Target, photosystem I assembly protein Ycf3 from Mesangiospermae (possibly one domain of it): MSAQSEGNYAEALQNYYEAMRLKIDPYDRSYILYNIGLIHTSNGEHTKALEYYFRALERNPFLPQAFNNMAVICHYRGEQAIRQGDSEIAEAWFDQAAEYWKQAIALTPSNYIEAQNWLKITGRS
Starting binder, a 91-residue minibinder: MSEEERRRERRRIRRKREIEVLMAQLNYLQLFLKIPEKALKKLSKNNNGGGNGKSRKEVIKELERLIRFFKERIEIVEERLKELIEEEEKE

Predicted structure:
């Protein structure tokens, strides 16, 4: 039974941090860092999530899922800014989302069709 | 090829691979640093006192934190690259 699946984020984080101390293979470390990013995303700690996704990419630059999750966070923040009437803030977040999605698409062109369509519709291709 | 020559060649191959990875990381870091810098510049240029001041302040803080994070990572990668390039040149 996974601590992450039960919503016990503090225990899940502690288990991942302990695994990091054990000098694990670099690609396993990228997986651990990616999952820490997922936990921070679930907690609404978006800046920390972005940092951990990037740390995962430092270990394994061929992780389109990390780029996609970074883009989704930025897109969500841009949509929030639209609802609050802050178009300049929305543009800043959407520009960030676009760049991260371009990286995910570059790694796996067949997988991110909705993101590709969004990039075309918004003129950010 | 002697055991010592084989060991040296394996170290050289590993060093070249690390340089390639770090160069890719530096390229991504420089690209990613420009994203929040551009966003911060847009928000700073628009002296909009009538908008959502709390939300704007929070976004600025998040962008500044990301910029600091990327700059710190760039320094680390640049120092490591310098070390490895110097080692490669001694060979």
């Amino acid at each position: 039974m996974s601590a992450q699946s039960e919503g016990n984020y503090a225990e899940a984080l502690q288990n991942y941090y302990e695994a990091m101390r054990l000098k694990i293979d670099p690609y396993d470390r990228s997986y651990i860092l990616y999952n820490i990013g997922l936990i921070h995303t679930s907690n609404g700690e978006h800046t920390k999530a972005l940092e951990y996704y990037f740390r995962a990419l430092e270990r394994n630059p061929f992780l389109p899922q990390a780029f996609n999750n970074m883009a989704v966070i930025c897109h969500y923040r841009g949509e929030q800014a639209i609802r609050q009437g802050d178009s300049e803030i929305a543009e800043a977040w959407f520009d960030q989302a676009a760049e991260y999605w371009k990286q995910a698409i570059a790694l796996t062109p067949s997988n991110y069709i909705e993101a590709q369509n969004w990039l075309k519709i918004t003129g950010r291709s | 090829m002697s055991e010592e020559e084989r060991r040296r060649e394996r170290r050289r191959i590993r060093r070249k691979r690390e340089i390639e990875v770090l160069m890719a990381q530096l390229n991504y870091l420089q690209l990613f640093l420009k994203i929040p810098e551009k966003a911060l510049k847009k928000l700073s240029k628009n002296n909009n006192g009538g908008g959502n001041g709390k939300s704007r302040k929070e976004v600025i803080k998040e962008l500044e934190r990301l910029i600091r994070f990327f700059k710190e990572r760039i320094e680390i990668v640049e120092e490591r690259l310098k070390e490895l390039i110097e080692e490669e040149e001694k060979e």

The binder is two long helices joined by a loop, and both helices lie against the target. The site they cover is mostly helical and has two characters. One part is greasy and aromatic: the target's Leu50, Phe54, Leu57, Phe67, Met70 and Tyr100, with Ile89, Ala92 and Trp93 further along. Around it sits a largely acidic fringe, including Glu51, Glu58, Asp86, Glu88, Asp95 and Glu99, with a few basic residues such as Lys48, Arg55 and Arg77.

The starting binder answers both. Its Phe32, Phe69 and Phe70 pack against Phe54, while its Lys42 pairs with Asp95 and its Arg65 with Glu51. Every structure and every outcome below is a computer estimate based on predicted interfaces; nothing here has been measured in a laboratory.

Each variant is compared with the reference, meaning the best design so far. The starting binder is the first reference.

## Variant 1: R56E and L66K

Both edits are on the binder's second helix. Arg56 lightly contacts the target's Glu88 and Ile89, and Leu66 packs against Thr47 and Leu50. Should I expect R56E with L66K to leave binding to the target intact, or change it?

Prediction: Change it, for the worse. The reference stays as it is. The model no longer settles on a trustworthy placement, so no new contacts can be read. A likely reason is charge: Glu56 would bring a negative group towards Glu88, and Lys66 would put a charge where a greasy side chain sat. The two effects can't be separated.

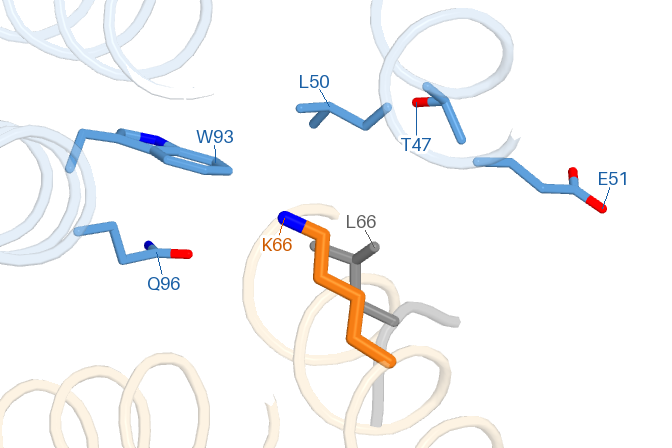
Close-up of L66K, with the old side chain in gray, the new one in orange and target residues including Thr47, Leu50 and Glu51 in blue. These views use one predicted model apiece and draw its polar contacts as dashes; only those that persist from model to model count as bonds in the text.

## Variant 2: L29H and G51P

Leu29, on the first helix, packs against the target's Phe54. Gly51, in the loop, only brushes Asp86. Could L29H with G51P boost the binder's affinity for the target?

Prediction: Yes, it likely boosts binding, and by a large margin. This variant becomes the reference. His29 keeps the contact with Phe54 and adds a hydrogen bond to Glu58. Pro51 makes no steady contact, but nearby Arg56 now forms a salt bridge with Asp86. Histidine probably suits this spot because it is both aromatic and polar, though the share owed to G51P is unknown.

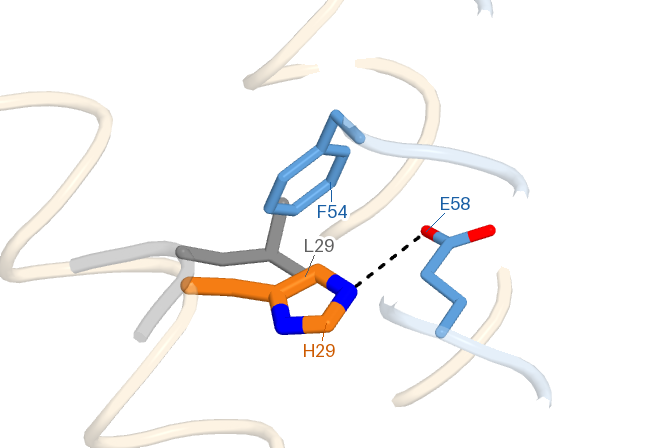
Close-up of L29H beside the target's Phe54 and Glu58.

## Variant 3: E18Q and M23K

Both residues are on the first helix, and neither steadily touches the target. Is E18Q with M23K expected to be affinity-enhancing or affinity-reducing?

Prediction: Expected to be enhancing. The variant becomes the reference. Gln18 and Lys23 still touch nothing on the target. The only contact gained is elsewhere, where the binder's Asn52 now packs against Asp86. The contacts don't explain the improvement.

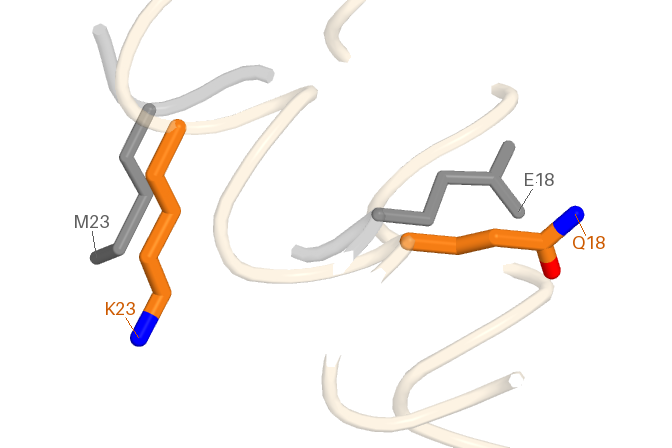
Close-up of E18Q and M23K, with no target residue close enough to be drawn.

## Variant 4: Y28Q and L43F

In the reference, Tyr28 packs against the target's Phe67, and Leu43 packs against Glu88, Ile89 and Ala92. Both are on the first helix. Rate Y28Q with L43F: helps, hurts, or neutral?

Prediction: Hurts, and badly. The reference stays. The whole pose shifts. Gln28 makes only slight contact with Phe67 and Gln103, and Phe43 keeps Ile89 but loses Glu88 and Ala92. The binder's Phe32 and Ile35 also lose contacts. Perhaps the bulkier Phe43 fits poorly where leucine sat, but the pair was tried together.

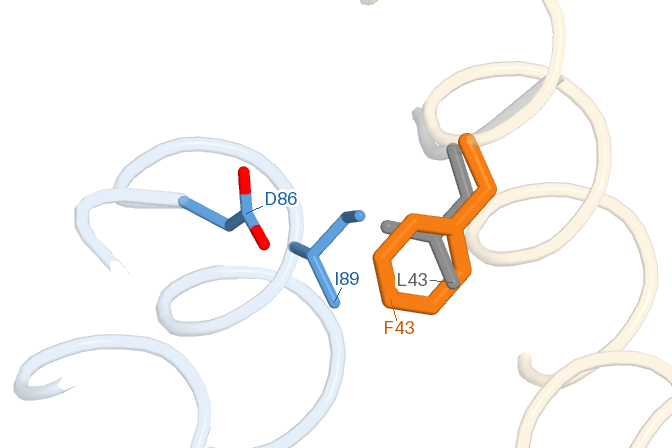
Close-up of L43F, with the old binder laid onto the new pose, near the target's Asp86 and Ile89.

## Variant 5: L31F, I35Q and S55L

Leu31 has no steady contact. Ile35, also on the first helix, packs against the target's Gln96, Glu99 and Tyr100. Ser55, at the second helix, lightly touches Gln84, Asp86 and Ile89. Should I expect L31F, I35Q and S55L together to leave binding intact, or change it?

Prediction: Change it, for the better. The variant becomes the reference. Phe31 now packs against Glu99, Tyr100 and Gln103, and Leu55 packs against Gln84 and Ile89. Gln35 keeps Glu99 and Tyr100 but gives up Gln96. The larger greasy side chains at 31 and 55 plausibly bury more surface, though no single edit can claim the gain.

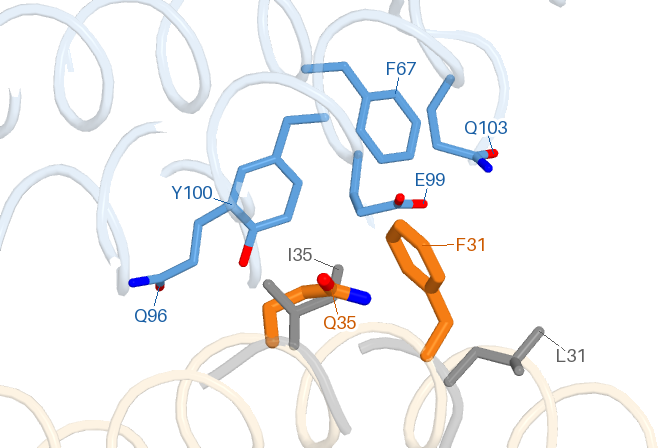
Close-up of L31F and I35Q near the target's Phe67, Gln96, Glu99, Tyr100 and Gln103.

## Variant 6: A39S and L66R

Ala39, on the first helix, packs against the target's Ala92 and Gln96. Leu66, on the second, packs against Thr47 and Leu50. Could A39S with L66R boost the binder's affinity?

Prediction: No, it likely reduces binding, and severely. The reference stays. No reliable placement emerges, so the new contacts are unknown. Arginine at 66, like the lysine tried earlier, would set a charge in a greasy contact, which may be the problem. A39S could contribute too.

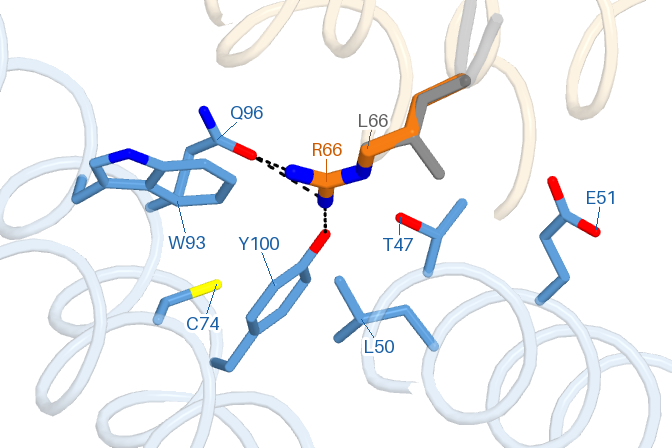
Close-up of L66R, with target residues including Thr47, Leu50 and Glu51.

## Variant 7: V21N and P36Y

Val21 has no steady contact, and Pro36 only grazes the target's Gln96. Both are on the first helix. Is V21N with P36Y expected to be affinity-enhancing or affinity-reducing?

Prediction: Expected to be reducing. The reference stays. Yet Tyr36 packs against Gln96 and hydrogen-bonds to Tyr100, while Asn21 slightly touches Pro61. Against that, the binder's Tyr28 loses Leu57, Pro61 and Phe67. The larger side chain at 36 may disturb its surroundings, so local gains need not improve the whole.

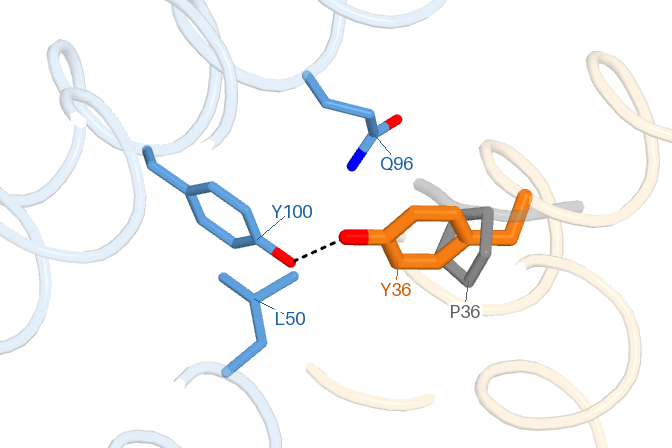
Close-up of P36Y near the target's Leu50, Gln96 and Tyr100.

## Variant 8: L55E and F69H

Both edits are on the second helix. Leu55 packs against the target's Gln84 and Ile89, and Phe69 against Glu51, Phe54 and Arg55. Rate L55E with F69H: helps, hurts, or neutral?

Prediction: Hurts, by a large margin. The reference stays. The model gives no dependable pose. Both edits replace a greasy side chain with a more polar one, which probably weakens packing, but the blame can't be divided.

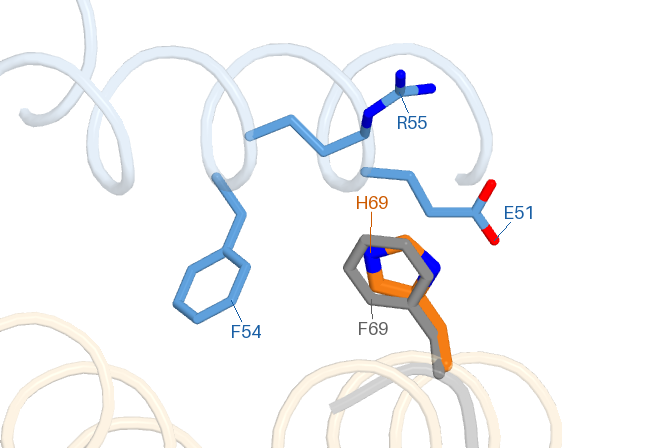
Close-up of F69H near the target's Glu51, Phe54 and Arg55.

## Variant 9: V21N and G49K

Val21, on the first helix, and Gly49, in the loop, both lack steady contact with the target. Should I expect V21N with G49K to leave binding intact, or change it?

Prediction: Leave it intact, or very nearly so. The reference stays. Asn21 and Lys49 make no steady contacts either, which fits the level result. It also shifts suspicion for Variant 7 towards P36Y.

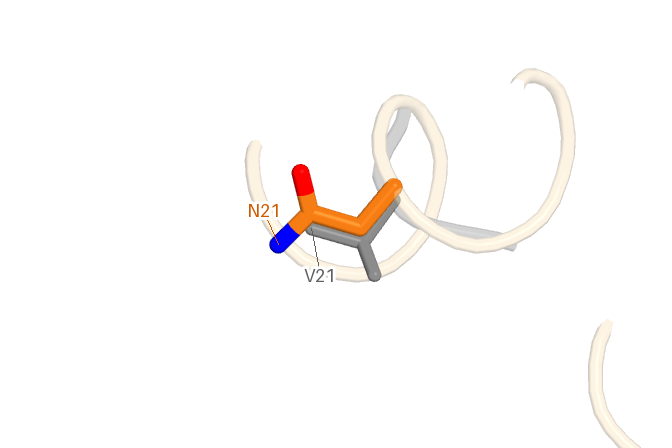
Close-up of V21N, with no target residue close enough to be drawn.

## Variant 10: Y28N and R65S

Tyr28 packs against the target's Leu57, Pro61 and Phe67. On the second helix, Arg65 packs against Thr47 and forms a salt bridge with Glu51. Could Y28N with R65S boost the binder's affinity?

Prediction: No, binding likely stays level. The reference stays. Asn28 has no steady contact, and Ser65 only lightly meets Thr47 and Glu51. The contacts don't explain why so much can be lost at so little cost; either these contacts matter little or the two effects offset each other.

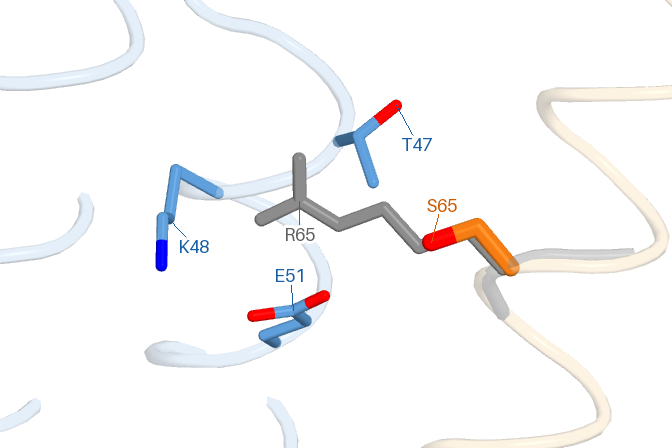
Close-up of R65S near the target's Thr47, Lys48 and Glu51.

## Variant 11: Y28L and K42M

Tyr28 again packs against Leu57, Pro61 and Phe67. Lys42, further along the first helix, packs against the target's Ala92 and forms a salt bridge with Asp95. Is Y28L with K42M expected to be affinity-enhancing or affinity-reducing?

Prediction: Expected to be reducing, strongly. The reference stays. Leu28 keeps only Leu57. Met42 still packs against Ala92 but, being uncharged, can't pair with Asp95. As Y28N was tolerated alongside R65S, K42M is the likelier culprit, though not a proven one.

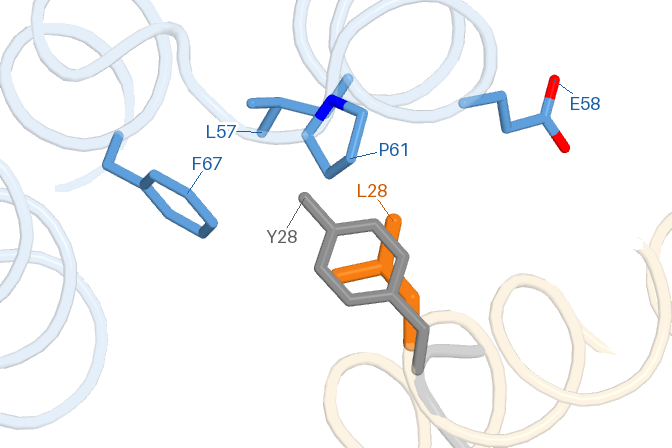
Close-up of Y28L near the target's Leu57, Glu58, Pro61 and Phe67.

## Variant 12: V21N, G49K and F70L

The first two edits are those of Variant 9. The third is on the second helix, where Phe70 packs against the target's Phe54. Rate V21N, G49K and F70L together: helps, hurts, or neutral?

Prediction: Hurts. The reference stays. Because V21N with G49K alone came out level, the drop points to F70L. Leu70 still packs against Phe54, but it lacks an aromatic ring, a probable reason for the loss. The binder's His29 also loses Phe54, and its Phe31 loses Tyr100 and Gln103.

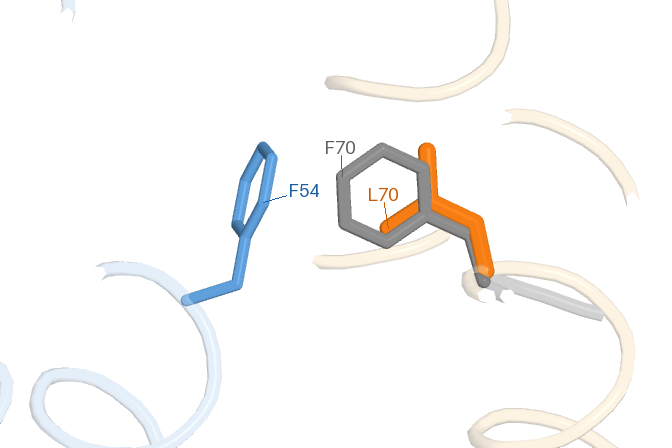
Close-up of F70L beside the target's Phe54.

## Variant 13: P36Y, G49K and E83R

Pro36 grazes the target's Gln96, while Gly49 and Glu83, the latter near the end of the second helix, have no steady contact. Should I expect this trio to leave binding intact, or change it?

Prediction: Change it, for the worse. The reference stays. Tyr36 again packs against Gln96 and hydrogen-bonds to Tyr100, while Lys49 and Arg83 touch nothing steadily. The binder's Phe31 loses Tyr100 and Gln103. As before, the bulk of Tyr36 may cost more than its contacts return, though E83R isn't ruled out.

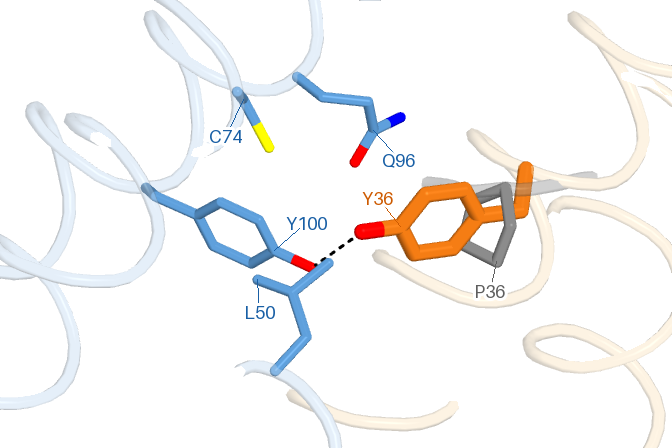
Close-up of P36Y, with target residues including Leu50, Gln96 and Tyr100.

## Variant 14: L22F, A24I and K42V

Leu22 and Ala24 have no steady contact. Lys42 packs against the target's Ala92 and pairs with Asp95. All three are on the first helix. Could these edits boost the binder's affinity?

Prediction: No, they likely reduce binding, and by a lot. The reference stays. Val42 makes no steady contact, and the binder's Phe31 and Gln35 both lose Tyr100. Valine is shorter than lysine and uncharged, so losing the pairing with Asp95 is a reasonable explanation, but L22F and A24I may also play a part.

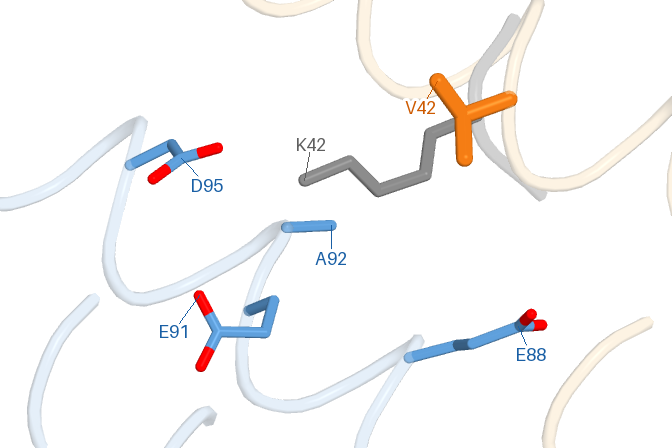
Close-up of K42V near the target's Glu88, Glu91, Ala92 and Asp95.

## Variant 15: L43A and R65E

Leu43 packs against the target's Glu88, Ile89 and Ala92. Arg65 packs against Thr47 and pairs with Glu51. Is L43A with R65E expected to be affinity-enhancing or affinity-reducing?

Prediction: Expected to be reducing, strongly. The reference stays. Ala43 barely reaches Ile89, and Glu65 still packs against Thr47 but now sits near Glu51 with the same charge. Lost packing at 43 and repulsion at 65 are both plausible causes, and this variant can't separate them.

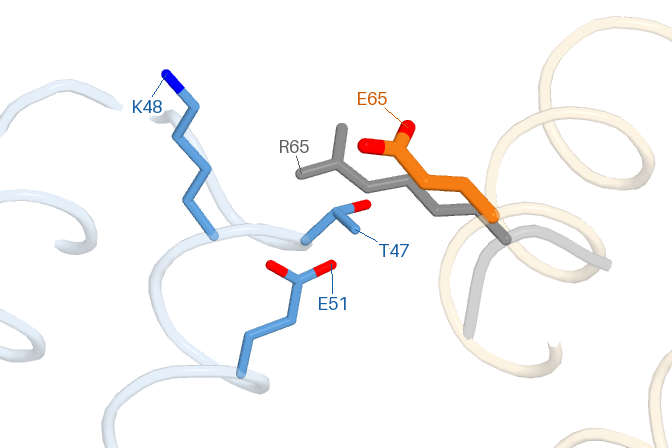
Close-up of R65E near the target's Thr47, Lys48 and Glu51.

## Variant 16: E62G and F69Y

Both edits are on the second helix. Glu62 forms a salt bridge with the target's Arg77, and Phe69 packs against Glu51, Phe54 and Arg55. Rate E62G with F69Y: helps, hurts, or neutral?

Prediction: Hurts, and badly. The reference stays. No trustworthy pose is found. Gly62 has no side chain to pair with Arg77, and Tyr69 adds a polar group to a greasy contact; either could be responsible.

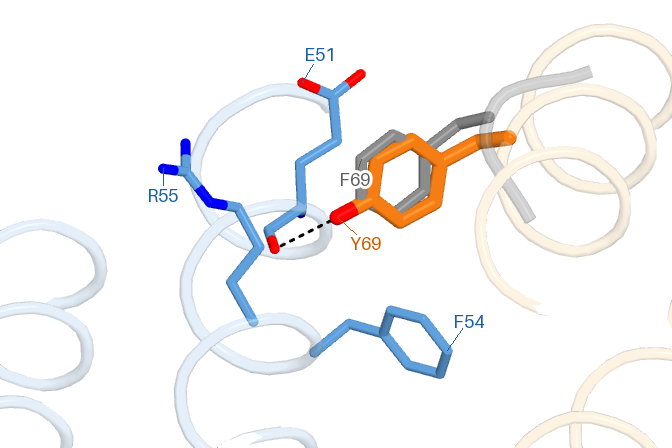
Close-up of F69Y near the target's Glu51, Phe54 and Arg55.

## The best design and what the site wants

The overall best is the reference set by Variant 5, which carries L29H, G51P, E18Q, M23K, L31F, I35Q and S55L. It is predicted to bind far better than the starting binder: MSEEERRRERRRIRRKRQIEVLKAQLNYHQFFLKQPEKALKKLSKNNNGGPNGKLRKEVIKELERLIRFFKERIEIVEERLKELIEEEEKE

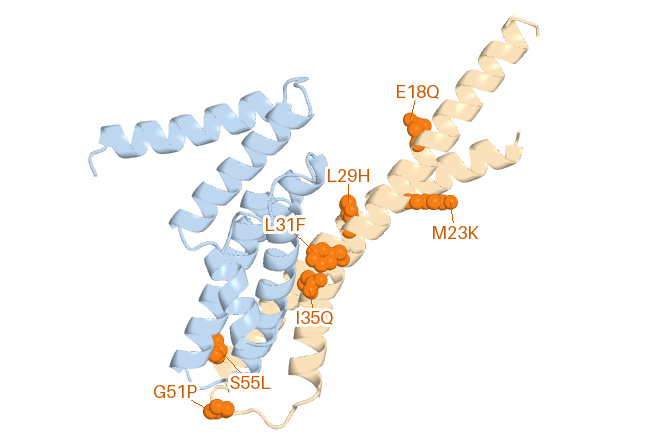
The whole final complex, with the target in pale blue, the binder in pale orange and the side chains that differ from the start as orange spheres.

The predictions favor a binder that matches the target's two characters. Against the greasy part, they favor phenylalanine at binder position 70, the best-isolated lesson here. Phenylalanine at 69 and leucine at 66 also look important, since every replacement tried there came with a lost pose, though always alongside another edit. At 43, leucine seems to suit the pocket by Ile89 and Ala92, as both a larger and a smaller side chain appeared in much weaker variants.

Against the acidic fringe, the predictions favor lysine at 42, facing Asp95; both uncharged replacements came with large losses. Glutamate at 62 fits Arg77, on thinner evidence. Histidine at 29, phenylalanine at 31, glutamine at 35 and leucine at 55 all arrived in improved sets, so their individual worth is unsettled.

Some positions look forgiving. V21N with G49K changed little, as did Y28N with R65S. At 65, though, a negative charge facing Glu51 is best avoided. So are charged side chains in the greasy contacts, and tyrosine at 36, which twice came with weaker predicted binding despite gaining contacts. An added contact is worth having only if the rest of the interface holds.